The target is a leucine-rich repeat protein from Cytophagales, possibly a single domain of it. The site is a stretch of strand and loops near the start of its chain, and the binder is a helical minibinder of 72 residues.

Target sequence: MSPAIFDKGNISFFSLRRNFISSFPEIDKNNTELKVLNLENNNLNELPNSFVNFDSLQYLNISYNQFKEFPEVLFKLKNLKQLDISHNNLQLTKEELREISEKFQGKVNIQY

Starting binder sequence: MSLREKYVKILNRKKGEIPVSDEEIDRFMENFDENYNEASLKLFKIFAAKMSSPKEKVLFAALAELMEEELQ

Co-folded model of the target and the binder:
């Protein structure tokens, strides 16, 4: 644990894995330099439209949640490189997953 | 005093009669350890302000206060 050390050139990482979060709060457009967001193992079934304000986000883990539909706001994240959506309630066919990857222009590695 | 002890002192001031388990405290201390930076402080404050659950609001508010103290 590195409790007293603050690195002003910080790695833009945020993790709330293994919590009881059922809704992600609205994010102001003045947020943030986050490149990595880990929301694994919560109770999420949707993401707010303001999620677009994570415009530097490269890695998103929303595995082990309760998504029944693909969160379409993710298509607006222009720097996204890796997405883990495994172990949700999505029932995507292979063709639907390919269509999703095409909407990302093949730039996102999707773990399903 | 450990960070966990500091967190519990802050939390006890804020939670009133809301029960919080050791497991919940340990989970939030994991979140603190993983997120020790200014960007995360902003997010913890957003969560403290906007979560609907009084318990979650208090847990994040205490976490934000601890992080502000440690960032001094």
């Amino acid at each position: 644990m590195s409790p007293a050390i603050f690195d002003k050139g910080n790695i833009s990482f945020f993790s709330l894995r293994r919590n009881f979060i059922s809704s992600f709060p609205e994010i102001d457009k003045n947020n943030t330099e986050l490149k990595v967001l880990n929301l694994e193992n919560n109770n999420l079934n949707e993401l707010p439209n303001s999620f677009v304000n994570f415009d530097s986000l490269q890695y998103l883990n929303i595995s082990y949640n309760q998504f029944k539909e693909f969160p379409e706001v993710l298509f607006k994240l222009k720097n996204l490189k890796q997405l883990d959506i495994s172990h949700n309630n999505l029932q995507l066919t292979k063709e639907e997953l390919r269509e999703i990857s095409e909407k990302f222009q093949g730039k996102v590695n999707i773990q399903y | 005093m450990s960070l966990r002890e500091k967190y519990v002192k802050i939390l006890n001031r804020k939670k009133g009669e809301i029960p919080v388990s050791d497991e919940e405290i340990d989970r939030f201390m994991e979140n603190f350890d993983e997120n020790y930076n200014e960007a995360s402080l902003k997010l913890f404050k957003i969560f403290a302000a906007k979560m609907s659950s009084p318990k979650e609001k208090v847990l994040f508010a205490a976490l934000a206060e601890l992080m502000e103290e440690e960032l001094q």

All structures and outcomes here are computed rather than measured, with each effect judged by comparing predicted interfaces. Each round makes replacements in the binder and is compared with the parent, the best design so far. Target residues are always identified as such.

## Round 1

What follows from changing Arg27 to Phe and Glu30 to Pro in helix 2, with Asn35 to Gln in the next loop?

Result: Predicted binding is far weaker, and the binder cannot be placed reliably. In the parent, Arg27 hydrogen-bonds to target Asn19, Glu30 forms a salt bridge with target Arg18, and Asn35 bonds to the backbone of target Ser15. All these links are at risk, and proline may also distort the helix.

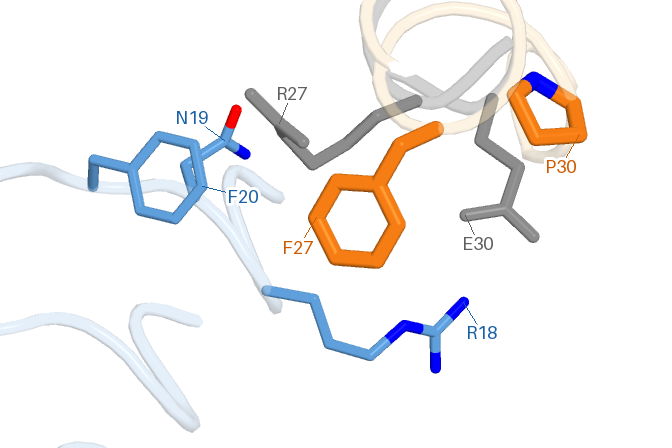
Arg27 to Phe and Glu30 to Pro on the parent's pose, with old side chains gray, new ones orange, and target Arg18, Asn19 and Phe20 blue. Dashes in these pictures mark polar contacts in a single prediction; the description keeps to bonds found in a majority of the models.

## Round 2

How does the binder fare with Phe28 to Tyr in helix 2, Phe47 to Asp in helix 3 and Leu71 to Ile in helix 4?

Result: The set is predicted to be very harmful, leaving no dependable pose. Phe28 and Leu71 make little or no target contact, whereas Phe47 rests against target Phe14, Leu16, Phe24 and Pro25. Putting a charge into this hydrophobic patch is the likeliest cause.

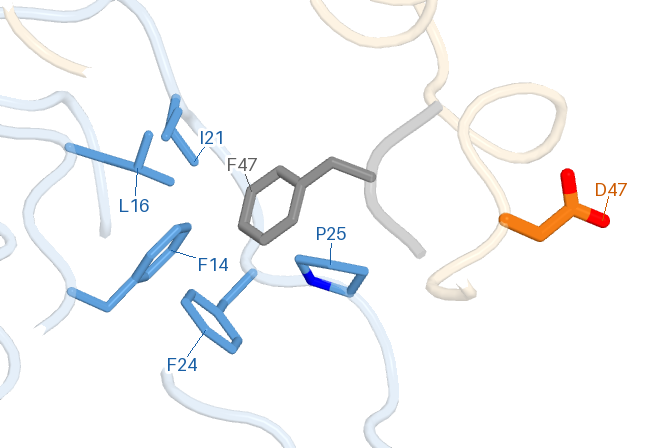
Phe47 to Asp, overlaid on the parent's pose beside target Phe14, Leu16, Phe24 and Pro25.

## Round 3

What about Asn31 to Arg in helix 2, with Leu43 to Ile and Phe47 to Lys in helix 3?

Result: The modelled interaction gets much weaker, and the docking becomes uncertain. Lysine probably suits the patch around Phe47 no better than aspartate. The other replacements may also cost something, since Asn31 bonds to target Asn19 and Leu43 contacts target Phe14 and Phe54.

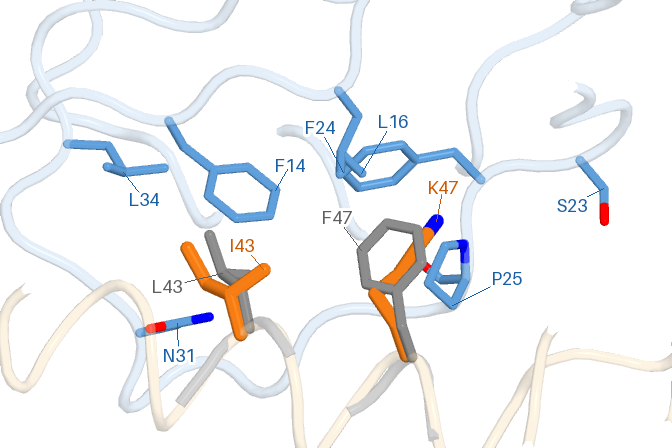
Leu43 to Ile and Phe47 to Lys on the parent's pose, near target Phe14, Leu16, Phe24 and Pro25.

## Round 4

What does Lys50 to Arg, at the end of helix 3, do alone?

Result: Predicted binding is stronger, and this design becomes the parent. Arginine keeps the salt bridge to target Asp28 and trades packing on target Pro25 for a hydrogen bond to the backbone of target Glu26. Its broad guanidinium group can serve both partners, which plausibly explains the gain. Elsewhere, Asn31 gains bonds to target Ser15 and Arg17, while Arg27 loses its bond to target Asn19.

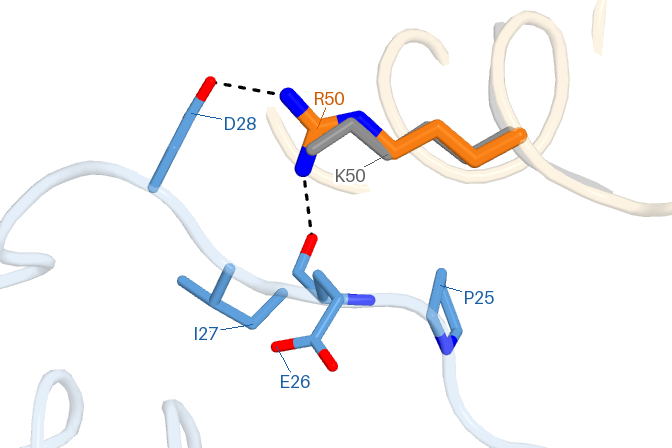
Lys50 to Arg, with target Pro25, Glu26, Ile27 and Asp28.

## Round 5

How do Arg27 to Glu, Asn35 to Asp and Arg50 to Met, spread along the interface, affect the design?

Result: They are predicted to be very harmful, and no credible bound arrangement emerges. Methionine cannot reproduce the polar links from Arg50 to target Glu26 and Asp28. Aspartate also lacks the amide donor that Asn35 may use at the backbone of target Ser15.

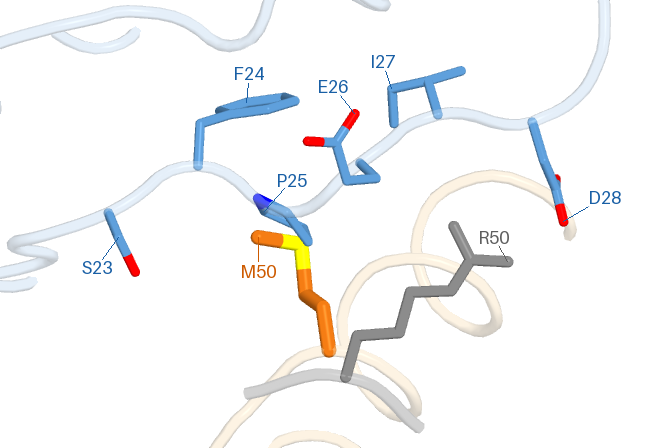
Arg50 to Met, superimposed on the parent's pose near target Pro25, Glu26 and Asp28.

## Round 6

What happens with Glu30 to Asp and Asn31 to Gly in helix 2, plus Phe60 to Tyr in helix 4?

Result: The modelled interaction gets far weaker. Asp30 forms salt bridges with target Arg17 and Arg18, and Tyr60 still meets target Leu16. Gly31, however, loses the asparagine's contacts with target Ser15, Leu16 and Arg17. That loss and glycine's tendency to loosen helices make it the main suspect.

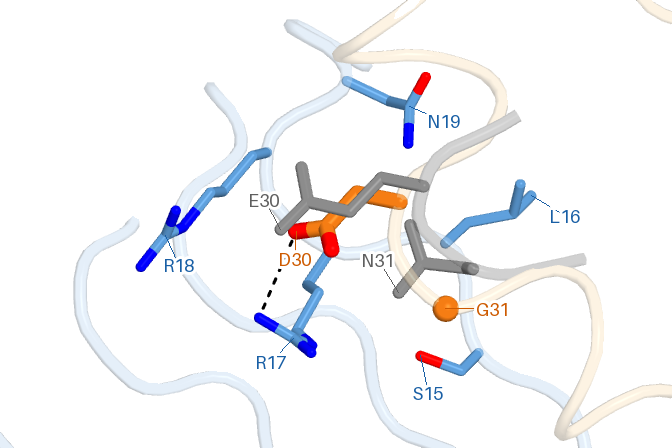
Asn31 to Gly and Glu30 to Asp, facing target Ser15 through Asn19.

## Round 7

What is the effect of Asn31 to Thr in helix 2, with Ala39 to Leu and Leu43 to Met in helix 3?

Result: The combination is predicted to be helpful, and all three are carried forward. Where alanine only grazes target Ser12, Leu39 packs against target Ser12 and Leu34. Met43 retains contact with target Phe14 and Phe54, and Thr31 exchanges the asparagine's contacts for a hydrogen bond to target Asn19. Added hydrophobic coverage may outweigh the lost bonds, though no replacement is tested alone.

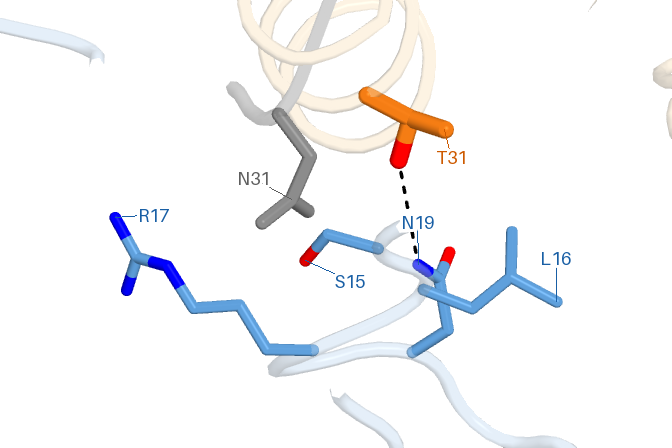
Asn31 to Thr, with target Ser15, Leu16, Arg17 and Asn19.

## Round 8

How does the design respond to Asn35 to Glu in the loop, with Glu56 to Asp and Phe60 to Pro in helix 4?

Result: Predicted binding is much weaker. Glu35 keeps a bond to the backbone of target Ser15 but moves from target Phe14 to Phe13. Asp56 makes no lasting contact. Pro60 gives up the packing on target Leu16 and probably disrupts its helix too.

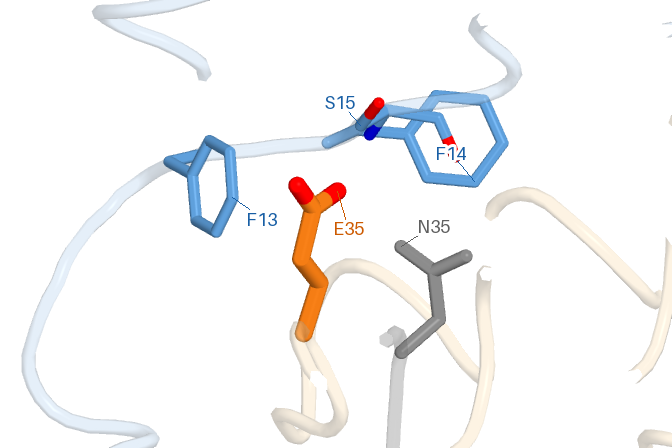
Asn35 to Glu, beside target Phe13, Phe14 and Ser15.

## Round 9

What does Glu56 to Asp, in helix 4, do by itself?

Result: It is predicted to be harmless, with about the same outcome, and the parent stays. Glutamate only brushes target Phe20 and Ile21, so shortening it sacrifices little. This points to position 35, position 60 or both as the trouble in round 8.

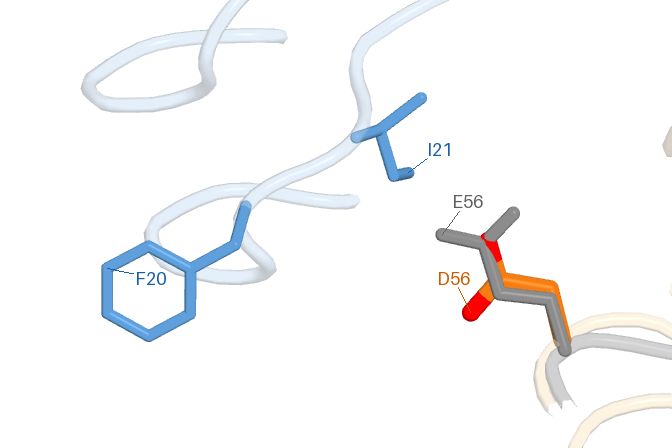
Glu56 to Asp, near target Phe20 and Ile21.

## Round 10

What comes of Asn35 to Met in the loop, with Leu39 to Tyr and Phe47 to Ile in helix 3?

Result: The modelled interaction gets far weaker, and the binder shifts position. Met35 loses the backbone bond to target Ser15, and Tyr39 leaves target Ser12 and Leu34 for target Gly9. Ile47 reaches target Phe14 and Leu16 but no longer Phe24 or Pro25, suggesting that size and shape matter here alongside hydrophobicity.

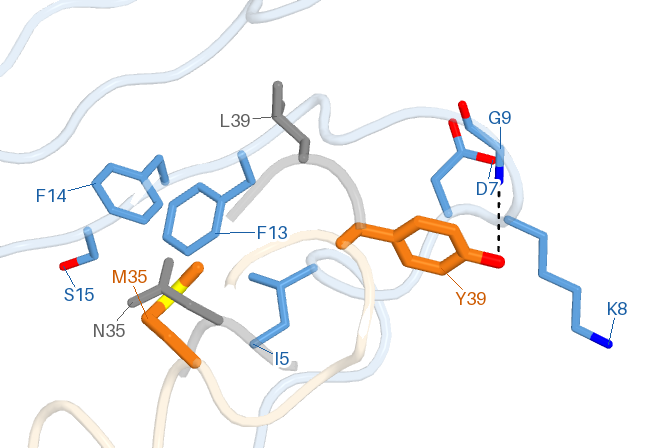
Asn35 to Met and Leu39 to Tyr, with target Gly9, Phe13, Phe14 and Ser15.

## Round 11

How do Tyr36 to Glu in the loop and Arg50 to Leu in helix 3 fare?

Result: The pair is predicted to be very harmful. Neither residue at position 36 holds a steady contact with the target here. Leu50 forfeits the bonds to target Glu26 and Asp28, the more likely cause, and a new salt bridge from Lys42 to target Glu33 does not compensate.

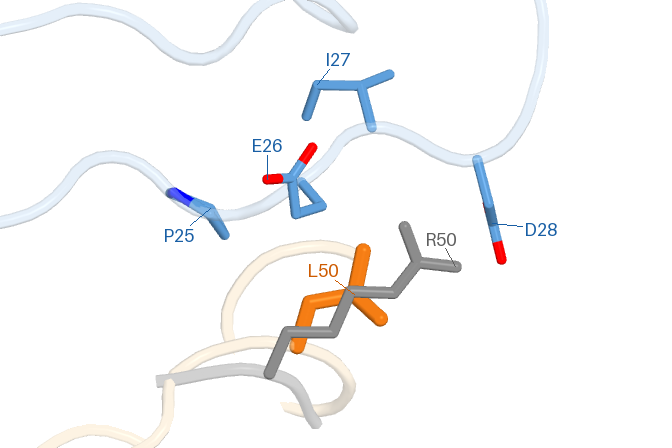
Arg50 to Leu, beside target Pro25 through Asp28.

## Round 12

What follows from the single replacement Arg27 to Gln in helix 2?

Result: Predicted binding is essentially unchanged, so the parent is retained. Both side chains lie against target Phe20, and the positive charge appears dispensable.

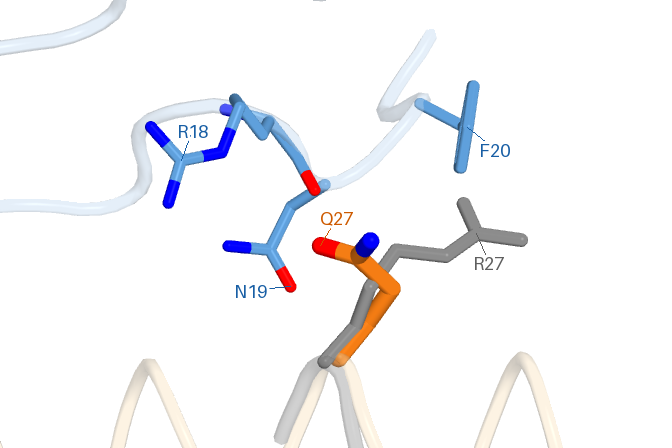
Arg27 to Gln, with target Arg18, Asn19 and Phe20.

## Round 13

What about Arg27 to Val in helix 2 together with Met43 to Arg in helix 3?

Result: The modelled interaction gets much weaker, and the pose changes. Val27 still contacts target Phe20. Arg43 stays on target Phe14 but loses target Phe54 and bonds to the backbone of target Ile11, while Leu39 slips off target Ser12 and Leu34. A charge in this aromatic setting probably drives the rearrangement.

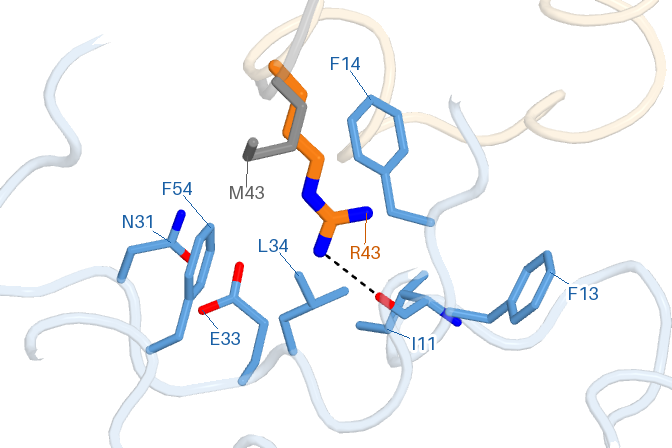
Met43 to Arg, among target Ile11, Phe14, Leu34 and Phe54.

## Round 14

What happens with Asp33 to Glu in helix 2, Phe44 to Tyr in helix 3 and Phe60 to Leu in helix 4?

Result: Predicted binding is far weaker. Glu33 hardly reaches the target, Tyr44 remains on target Phe14, and Leu60 only skims target Leu16. Thinner packing or a poorly accommodated hydroxyl could contribute, but the contacts do not fully explain so large a loss.

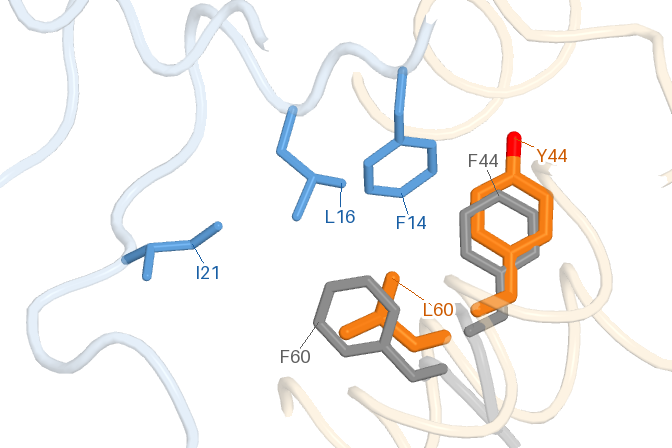
Phe60 to Leu and Phe44 to Tyr, with target Phe14, Leu16 and Ile21.

## Round 15

How do Met51 to Ser and Ser52 to Lys, in the loop after helix 3, affect the design?

Result: The modelled interaction gets stronger, and both enter the parent. Ser51 drops the methionine's contact with target Pro25, and Lys52 only grazes target Ser23. The benefit may be indirect, since Ile46 now packs against target Pro25 and Glu56 against target Ile21.

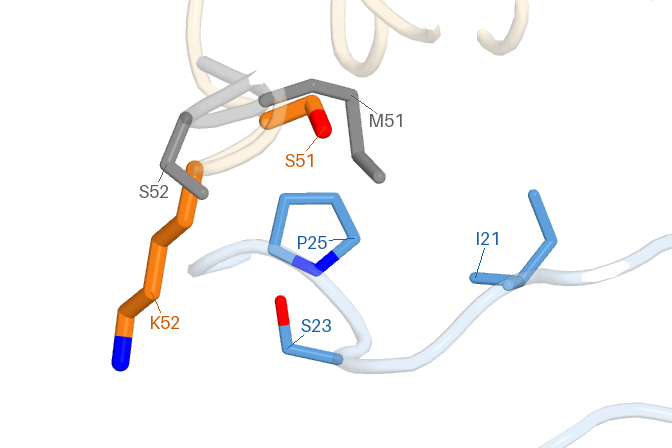
Met51 to Ser and Ser52 to Lys, near target Ile21, Ser23 and Pro25.

## Round 16

What does Asn35 to Ser do in the loop after helix 2?

Result: Predicted binding is weaker. Serine preserves the hydrogen bond to the backbone of target Ser15 but loses the packing on target Phe14. Asparagine seems valuable because it supplies both.

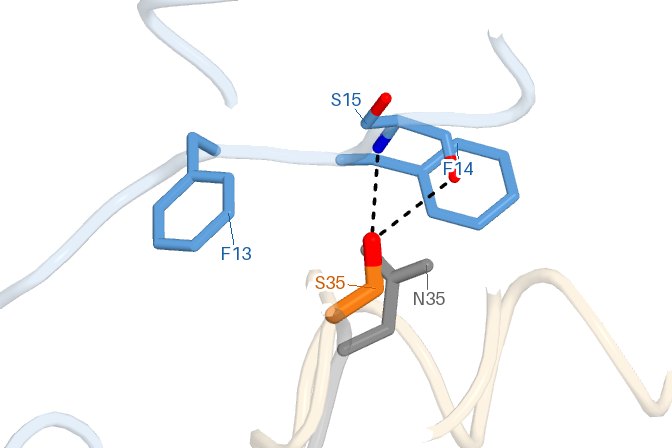
Asn35 to Ser, beside target Phe13, Phe14 and Ser15.

## Round 17

What is the effect of Arg27 to Asp in helix 2 with Ile46 to Tyr in helix 3?

Result: Together they are predicted to be very harmful. Asp27 gains a salt bridge to target Arg18, and Glu30 gains one to target Arg17. Tyr46, though, loses the isoleucine's fit against target Pro25 and Ile27. The ring is probably too bulky, and the added charge pairs do not rescue the design.

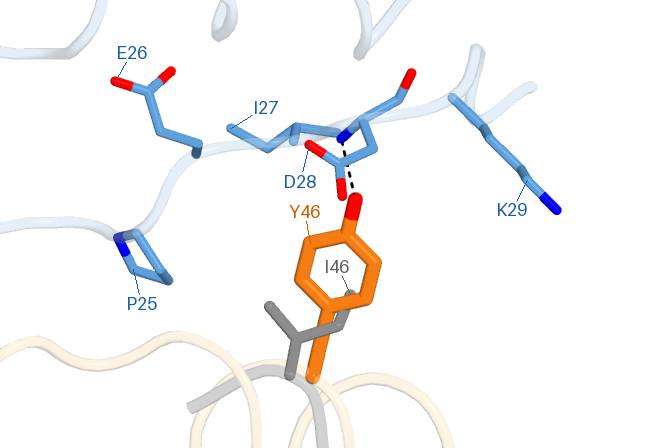
Ile46 to Tyr, with target Pro25 through Lys29.

## Round 18

How does the binder fare with Ser40 to Gly and Lys45 to Arg in helix 3, plus Glu56 to Asp in helix 4?

Result: Predicted binding is stronger, and all three are kept. The contacts offer no clear reason: Gly40 touches target Phe14 less than serine does, Arg45 has no steady target partner, and Asp56 only brushes target Ile21 and Ser22. Glu56 to Asp alone is neutral in round 9, although on an earlier parent.

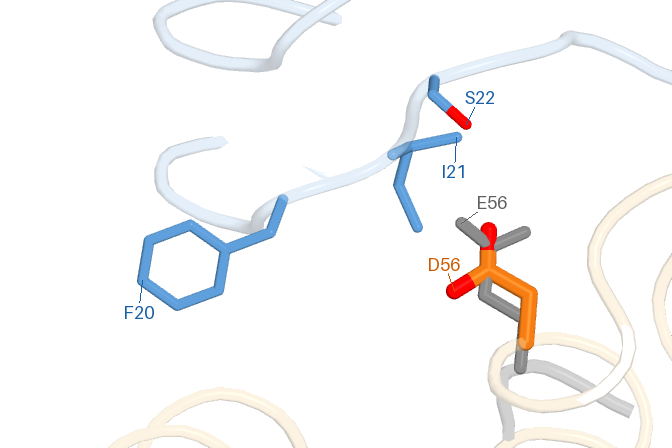
Glu56 to Asp, with target Phe20, Ile21 and Ser22.

## Round 19

What comes of Arg27 to Lys in helix 2 and Asn35 to Gln in the following loop?

Result: The modelled interaction gets weaker. Lys27 eases a close approach of like charges at target Arg18 but also loses packing there. Gln35 lies against target Phe13 and Phe14 without bonding to the backbone of target Ser15, perhaps because its extra length misplaces the amide.

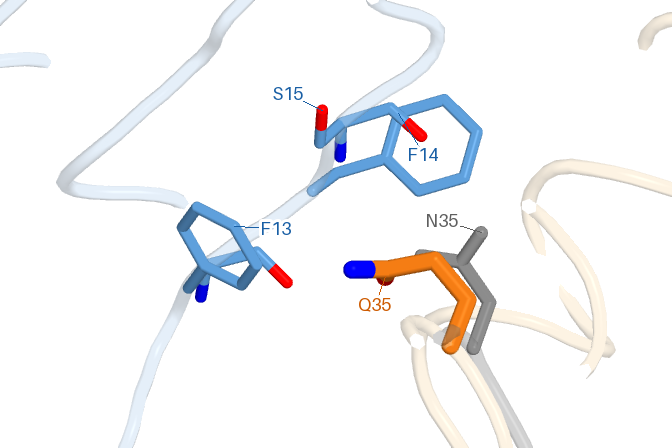
Asn35 to Gln, beside target Phe13, Phe14 and Ser15.

## What the target wants

The best design comes from round 18, and its predicted binding is far stronger than the starting design's, with a confidently modelled interface. It carries Asn31 to Thr, Ala39 to Leu, Ser40 to Gly, Leu43 to Met, Lys45 to Arg, Lys50 to Arg, Met51 to Ser, Ser52 to Lys and Glu56 to Asp.

Final binder sequence: MSLREKYVKILNRKKGEIPVSDEEIDRFMETFDENYNELGLKMFRIFAARSKSPKDKVLFAALAELMEEELQ

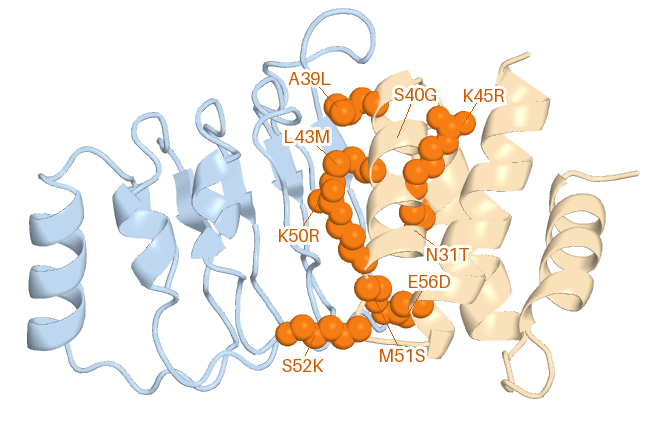
The final complex, with the target pale blue, the binder pale orange, and side chains that differ from the start as orange spheres.

The predictions favor a hydrophobic face centered on helix 3. Met43 and Phe44 cover target Phe14, Phe47 spans target Leu16, Phe24 and Pro25, and Ile46 fits against target Pro25 and Ile27. Leu39 extends this face toward target Ser12, while Phe60 adds a ring against target Leu16 and Ile21.

Around that face, they favor well-placed polar groups. Single replacements support arginine at 50, linking target Glu26 and Asp28, and asparagine at 35, engaging target Phe14 and the backbone of target Ser15. Thr31 bonds to target Asn19, and Glu34, never varied, holds target Ser15 and Arg17. Position 27 tolerates glutamine, and position 56 accepts either acidic residue.

The predictions disfavor charges at 43 or 47, smaller side chains at 47 or 60, tyrosine at 46, nonpolar residues at 50, glycine at 31 and proline within the helices. These warnings are inferred from combined replacements, so they are less certain than the preferences for Asn35 and Arg50.